# Fitting a helical minibinder to a charged face of an Intestinimonas response regulator

This site offered a binder little hydrophobic surface to bury. Lysines and arginines stood out from its helices, while a neighboring loop carried a run of acidic residues. The problem was to present the appropriate charges at the appropriate distances while paying the cost of stripping water from both surfaces.

The target was a response regulator transcription factor from Intestinimonas, possibly a single domain of it: MSVLYAKLMALIKRNQRNVLAGDRMEAGGITLDLARQKAFTEKREITLTPKEFALLRCLMQNKNMVMSREQLLIKCWGYDYEGESRAVDTHIKRLREKLGEHAACIKTVIKAGYRLEG

The starting design was a 70-residue minibinder: DPFIERIVNYIWEIFDFLLDYISARLRRARRALREDGDDDAKAEIKRLKIARSRLERMEDRFDAFVKAIQ

Predicted starting complex, target first:
């Protein structure tokens, strides 16, 4: 087992932040800072709860794809979450309220789920 | 008001935490019922479902309150 390999990979990942692309995500006028777990629109920070941030990140990671309520529930709440998919709807609603005019980038696809366009 | 927004978000986080907690307990109780036939698990599942339903209604009421003060 190579402890040196693990240390080297950790150092490489830190020095190749722009290669990891996961430091920041941008779509629809929204920016996510993944390292700090913060969200912004243009010049303003949006204060999100951890579930709201995870939901927005998931939609942005799958930009222009329809994500079903069950897919979002699994990705943001976990495979074994014992709850109903209404949790997704309530968090989308809060997320839209916080995004203001940028809420338009999150589309409801009737009877199918949600899609972020950008 | 940024201060009020932080308080509201903290309360949303409490709701999320409590619902996650109920989910975890439901998962354990359902496993116990399946694997061991635990009769106490049946009663626990029923109580947890009621608690979840009440918490979700409280969540909806808090949402309405937040909208009213905006």

Every structure and every effect on binding described here was computed, and none was measured. All substitutions were in the binder, and each candidate was built on and compared with the reference, the best design up to that point.

## 1. p.Glu59Phe and p.Asp63Leu

On the binder's second helix, Glu59 formed salt bridges with target Arg86 and Arg94, while Asp63 paired with target Lys93 and lay near Glu97. Together, p.Glu59Phe and p.Asp63Leu were predicted to be strongly unfavorable for binding.

The candidate had no reliable pose and was set aside. Replacing two carboxylates with hydrocarbon probably left the basic patch without partners, although the blame could not be divided.

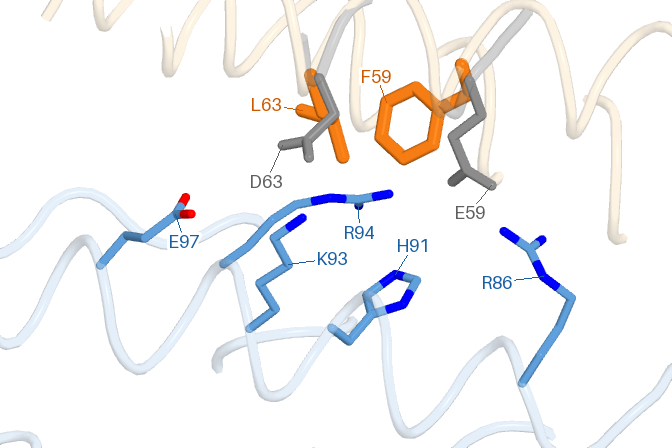
p.Glu59Phe and p.Asp63Leu, overlaid on the reference pose near target Arg86, Lys93 and Arg94, with old side chains gray, new ones orange and target residues blue. Only one of the repeated predictions is pictured each time, with dashes for its possible hydrogen bonds; the discussion ignores those that don't recur across predictions.

## 2. p.Asp16Ser

Asp16, on the binder's first helix, rested against target Lys51 and hydrogen-bonded to His91. Taken alone, p.Asp16Ser was predicted to bind far less tightly than the reference.

No convincing complex emerged, and Asp16 stayed. Serine can hydrogen-bond, but it is shorter and uncharged, and presumably suited these basic surroundings poorly.

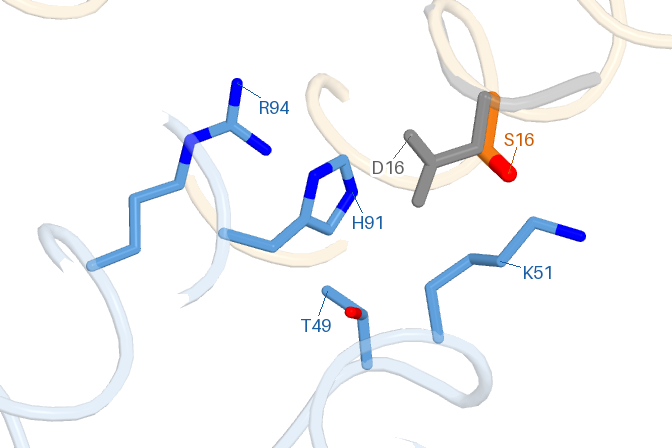
p.Asp16Ser, overlaid on the reference pose beside target Lys51 and His91.

## 3. p.Leu19Glu

Leu19, in the first helix, only grazed target Tyr81. One would expect the p.Leu19Glu variant to bind more weakly than the reference.

Its placement was uncertain, and leucine was retained. A carboxylate may have been costly to shelter beside an aromatic ring, or the leucine may have supported the binder's own packing.

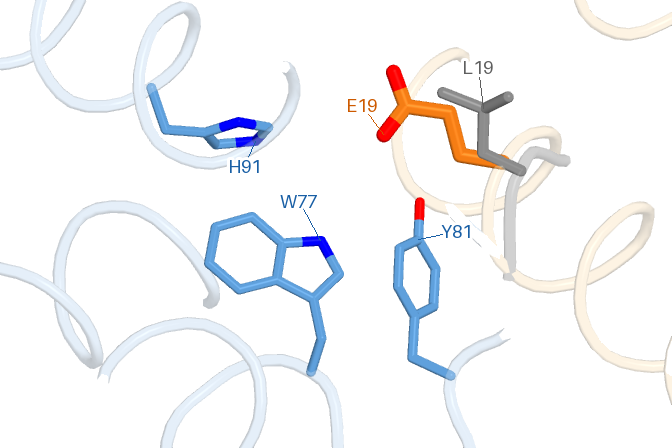
p.Leu19Glu near target Trp77, Tyr81 and His91.

## 4. p.Trp12Tyr

Trp12 of the first helix lay against target Arg94. The model indicated that p.Trp12Tyr left binding about the same, so the reference stood.

Tyrosine packed against the same arginine, suggesting that either ring could serve. Nearby, binder Glu59 gained packing against Arg94, and Asp63 moved away from target Lys93 and Glu97 to pair with Arg94, without evident benefit.

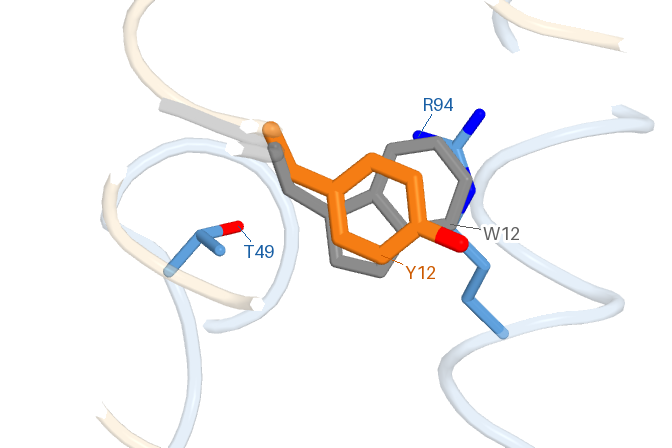
p.Trp12Tyr with target Thr49 and Arg94.

## 5. p.Lys67Leu

Near the end of the second helix, Lys67 made a salt bridge with target Glu97 but also approached the like charge of Lys93. p.Lys67Leu was predicted to be highly unfavorable.

The candidate could not be placed reliably and was dropped. Leucine removed a possible repulsion along with the salt bridge, and the lost attraction may have mattered more.

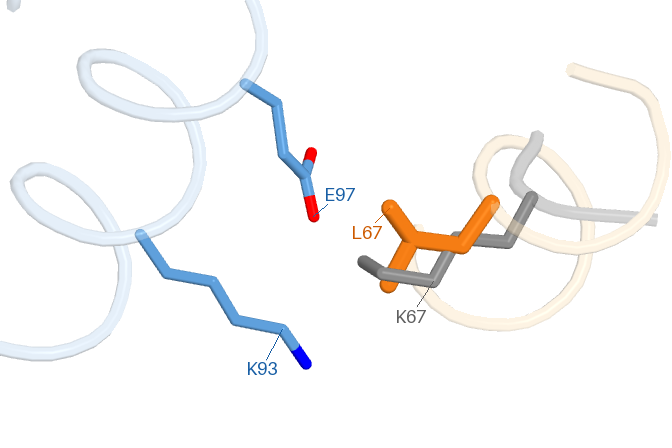
p.Lys67Leu, overlaid on the reference pose near target Lys93 and Glu97.

## 6. p.Arg30Lys

Arg30, in the first helix, packed against Glu82 of the target's acidic loop and formed a salt bridge with it. On its own, p.Arg30Lys was predicted to bind more tightly, and this candidate became the reference.

Lysine kept both interactions. Its compact charged tip may have fitted better, but the contacts did not explain the gain.

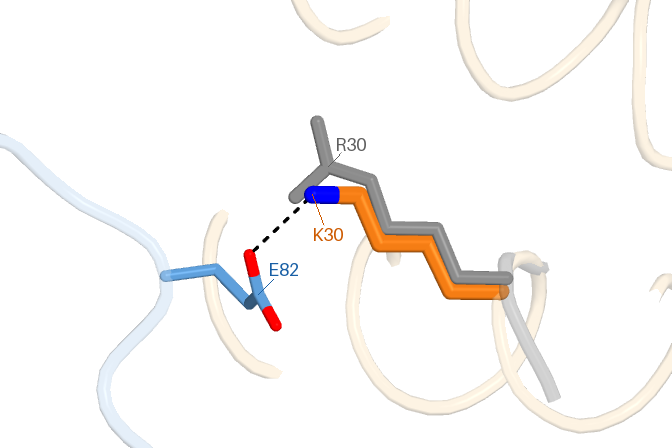
p.Arg30Lys beside target Glu82.

## 7. p.Asp20Glu and p.Glu56Met

Asp20 in the first helix paired with target Lys51, while Glu56 in the second lay along target Arg86 and formed a salt bridge with it. One would expect the variant combining p.Asp20Glu and p.Glu56Met to bind more weakly, and neither substitution was kept.

Glu20 preserved the bridge to Lys51. Met56 packed against target Glu84 and Arg86, but Arg86 lost its bridges to both position 56 and binder Glu59. That loss might have contributed, as might the longer acid at position 20.

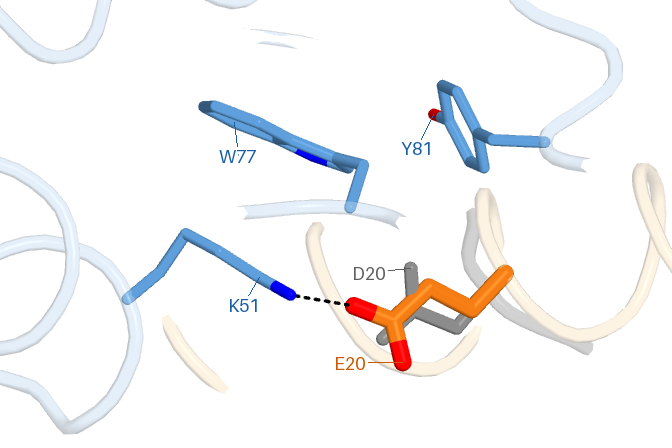
p.Asp20Glu with target Lys51, Trp77 and Tyr81.

## 8. p.Trp12Arg

The binder's Trp12 still lay against target Arg94. In the model, p.Trp12Arg appeared to enhance binding, and it was carried forward.

Arginine preserved that packing and reached target Glu97 for a salt bridge, despite approaching the positive charges of Arg94 and Lys98. Binder Asp63 switched from Lys93 to Arg94, and two like-charge encounters, involving binder Asp63 and Lys67, disappeared. The same switch had brought no predicted gain with Tyr12, so arginine's own charge and reach were the likelier explanation.

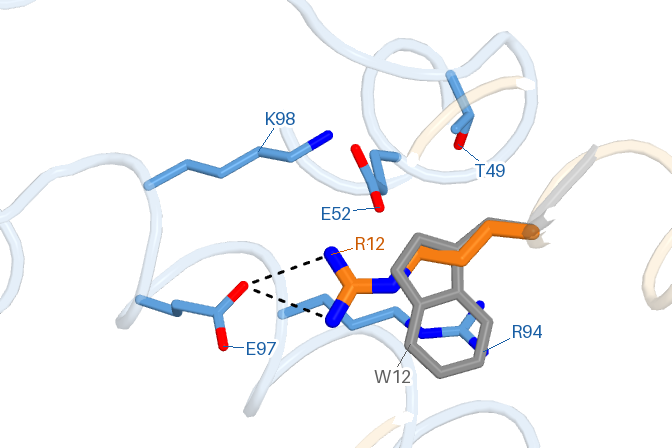
p.Trp12Arg among target Arg94, Glu97 and Lys98.

## 9. p.Glu44Asp and p.Arg52Leu

In the second helix, Glu44 had no consistent target contact, whereas Arg52 hydrogen-bonded to the backbone of target Glu82. The pairing of p.Glu44Asp with p.Arg52Leu was computed to be very unfavorable and was discarded.

No dependable pose remained. Leucine's side chain cannot donate a hydrogen bond, making position 52 the natural suspect, but aspartate also favors helices less than glutamate, and neither change was tested alone.

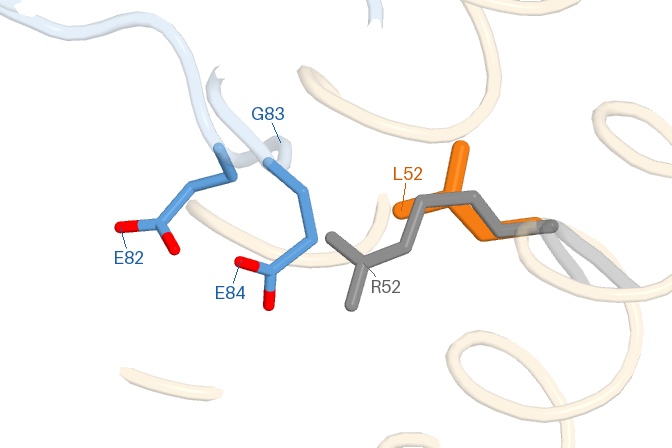
p.Arg52Leu, overlaid on the reference pose beside target Glu82, Gly83 and Glu84.

## 10. p.Asn9Ser

Asn9, early in the first helix, hydrogen-bonded to the backbone of target Thr47 and to Lys98, and packed against Thr49. By itself, p.Asn9Ser was predicted to bind much less tightly, so asparagine remained.

Serine only brushed those residues. The longer amide, able to donate and accept at once, apparently spanned a gap that a short hydroxyl could not.

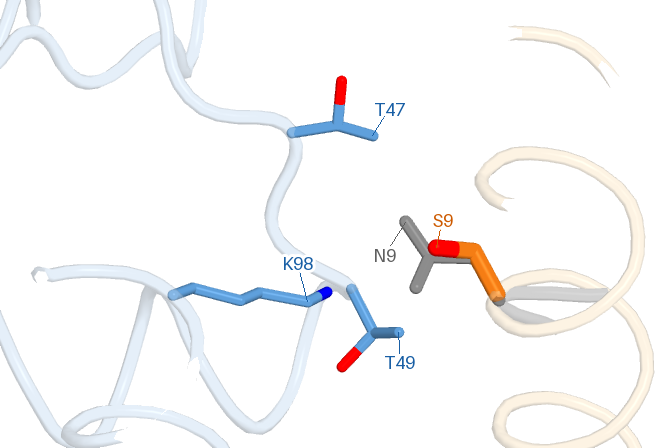
p.Asn9Ser near target Thr47, Thr49 and Lys98, with the earlier binder overlaid on the new pose.

## 11. p.Glu56Tyr and p.Val66Ala

Glu56 packed and paired with target Arg86, while Val66, farther along the second helix, made no steady target contact. One would expect the variant with p.Glu56Tyr and p.Val66Ala to bind more tightly, and both entered the reference.

Tyr56 packed against target Glu84 and Arg86 and hydrogen-bonded to the Glu84 backbone. Binder Arg52 gained packing against Gly83 and a bridge to Glu84, while Ala66 stayed clear of the target. A firmer hold on the loop plausibly outweighed the lost bridges from positions 56 and 59 to Arg86 and binder Arg27's lost packing against Glu82. Met56 had made no such hydrogen bond, but a contribution from Ala66 could not be excluded.

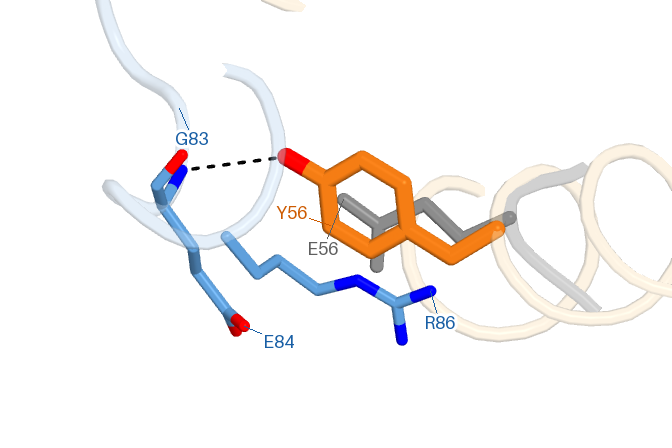
p.Glu56Tyr against target Gly83, Glu84 and Arg86.

## 12. p.Leu19Val

Binder Leu19 still made only glancing contact with target Tyr81. As modeled, p.Leu19Val appeared to impair binding severely, and it was not adopted.

Valine grazed Tyr81 too, but binder Ser23 lost its packing against Glu82, Arg52 its packing against Gly83, and Tyr56 its hydrogen bond to Glu84. Together with the glutamate result, this suggested that leucine's size and shape helped seat the helices against the loop.

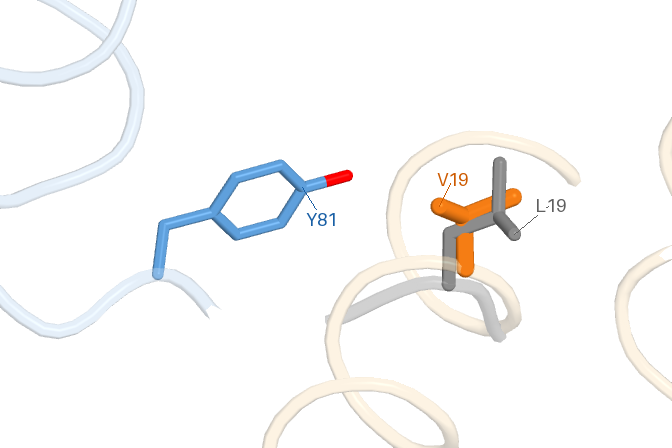
p.Leu19Val beside target Tyr81.

## 13. p.Ser23Lys

Ser23 of the first helix nestled against target Tyr81 and Glu82 and hydrogen-bonded to the Glu82 backbone. p.Ser23Lys was predicted to be strongly unfavorable, and serine stayed.

The complex lost any well-defined arrangement. Although a cation might seem suited to an acidic loop, lysine was probably too long for so close an approach.

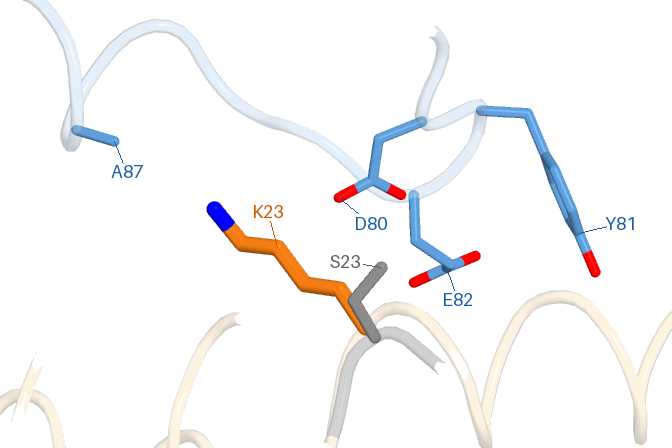
p.Ser23Lys near target Asp80, Tyr81 and Glu82.

## 14. p.Tyr56Gln and p.Lys67Tyr

Binder Tyr56 engaged target Glu84 and Arg86, while Lys67 by now only skimmed Glu97. Taken together, p.Tyr56Gln and p.Lys67Tyr were predicted to bind far less tightly, and the reference was unchanged.

Gln56 scarcely reached either partner. Tyr67 packed against Glu97, binder Asp16 gained a bridge to Arg94, and Arg27 regained packing against Glu82, but these did not compensate. Losing either the ring at 56 or the charge at 67 could have been responsible.

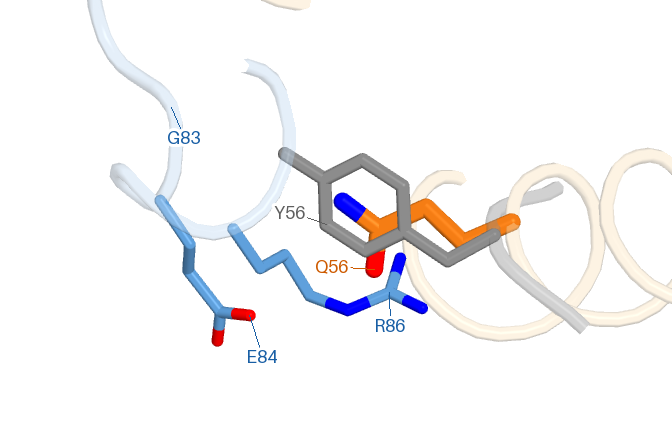
p.Tyr56Gln with target Gly83, Glu84 and Arg86.

## 15. p.Arg12Trp

In this reference, binder Arg12 packed against target Arg94 and lay near Lys98, without a persistent bridge to Glu97. One would expect the p.Arg12Trp reversion to bind much more weakly, and arginine was kept.

Tryptophan still packed against Arg94, but binder Arg52, Tyr56 and Glu59 lost packing against Gly83, Glu84 and Arg94, respectively. Gains from binder Asp16 to Arg94, Arg27 to Glu82 and Glu59 to Arg86 did not make up for it. Arginine's advantage therefore seemed to involve the seating of the whole binder more than one ion pair.

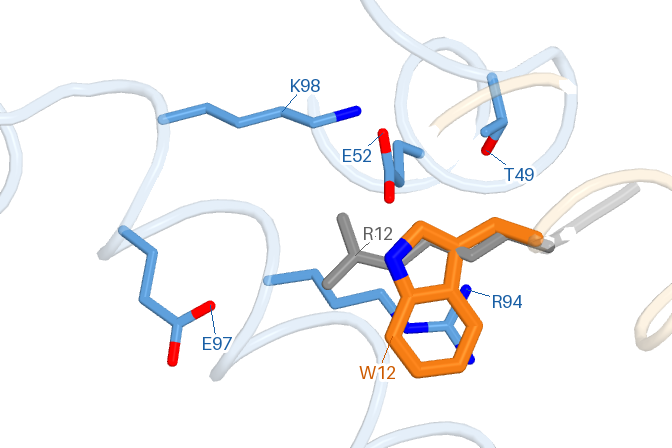
p.Arg12Trp among target Arg94, Glu97 and Lys98.

## 16. p.Arg12Trp and p.Tyr56Glu

Binder Arg12 lay against target Arg94, and Tyr56 against Glu84 and Arg86. Modeled together, p.Arg12Trp and p.Tyr56Glu appeared to impair binding greatly, and both were rejected.

Trp12 packed against Arg94, and Glu56 recovered its bridge to Arg86 but sat near the like charge of Glu84. Several starting contacts returned, including binder Glu59 with Arg86 and Asp63 with Lys93 in place of Arg94, while Arg52 left Gly83. Since Trp12 alone had already carried a large predicted penalty, the share owed to Glu56 was unclear.

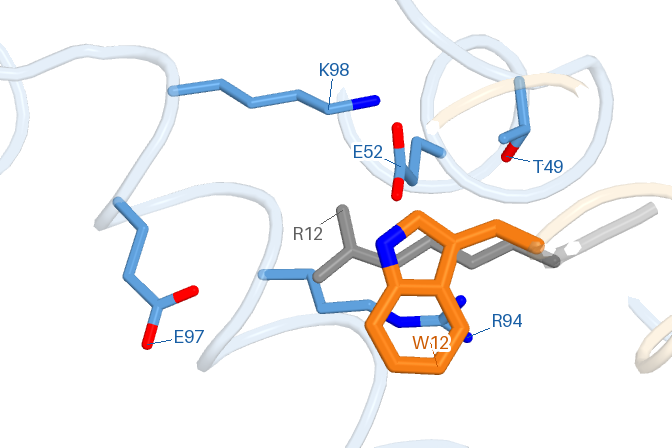
p.Arg12Trp in the doubly substituted candidate, near target Arg94, Glu97 and Lys98.

## 17. p.Glu59His

Glu59, in the second helix, packed against target Arg94 and formed a salt bridge with it. p.Glu59His was computed to be highly unfavorable, so glutamate was retained.

There was no trustworthy pose. Histidine is polar but offers no negative charge, which suggested, in keeping with the Phe59 candidate, that this position needed an acid.

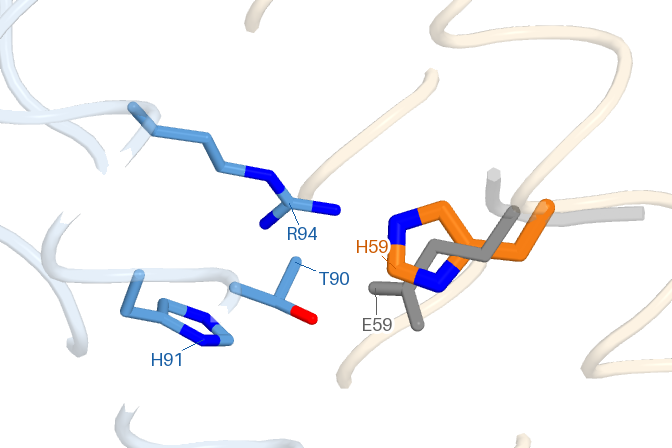
p.Glu59His near target Thr90, His91 and Arg94.

## 18. p.Asp63Ala

One turn along, binder Asp63 also paired with target Arg94. Taken alone, p.Asp63Ala was predicted to bind far less tightly and was not kept.

This candidate also lacked a reliable pose. Alanine suits a helix well, so the missing carboxylate was the likely cause, consistent with the earlier Leu63 candidate.

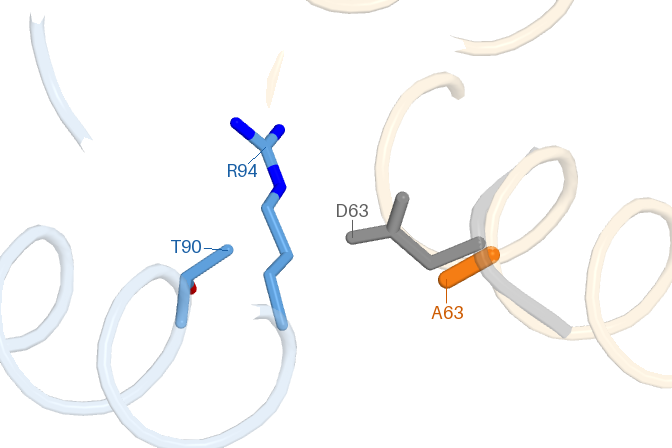
p.Asp63Ala near target Thr90 and Arg94.

## What this target wanted from a binder

The best design was candidate 11: DPFIERIVNYIREIFDFLLDYISARLRRAKRALREDGDDDAKAEIKRLKIARSRLYRMEDRFDAFAKAIQ

It carried p.Trp12Arg, p.Arg30Lys, p.Glu56Tyr and p.Val66Ala. Its modeled interface was well defined, and it was predicted to bind far better than the starting design.

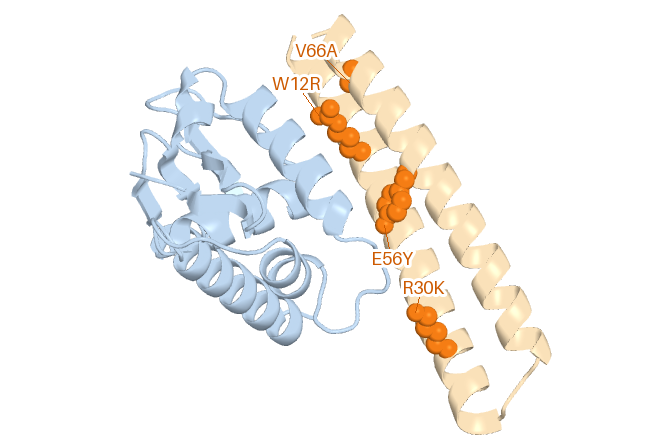
The final complex, with the target pale blue, the binder pale orange and the side chains that differ from the start shown as orange spheres.

Against the target's basic helices, the predictions favored acids at binder positions 16, 59 and 63, facing Lys51 and His91 from the first and Arg94 from the other two. Asp20 and Asp60 added bridges to Lys51 and Arg86, and Glu13 packed against Thr49 and Pro50, though none of these was varied alone. Position 9 preferred asparagine's amide to serine, and position 12 preferred arginine to an aromatic ring despite its positive neighbors.

At the acidic loop, they favored a small serine at 23 and lysine over arginine at 30, alongside Leu26 and Arg27. Arg52 and Tyr56 supplied hydrogen bonds to the loop's backbone, although the evidence for both came from paired substitutions. Leu19 and Lys67 were worth preserving despite their slight final contacts.

The predictions argued against neutralizing the acids at 16, 59 and 63, shortening Asn9, crowding position 23, or treating a lightly contacting residue as free to change.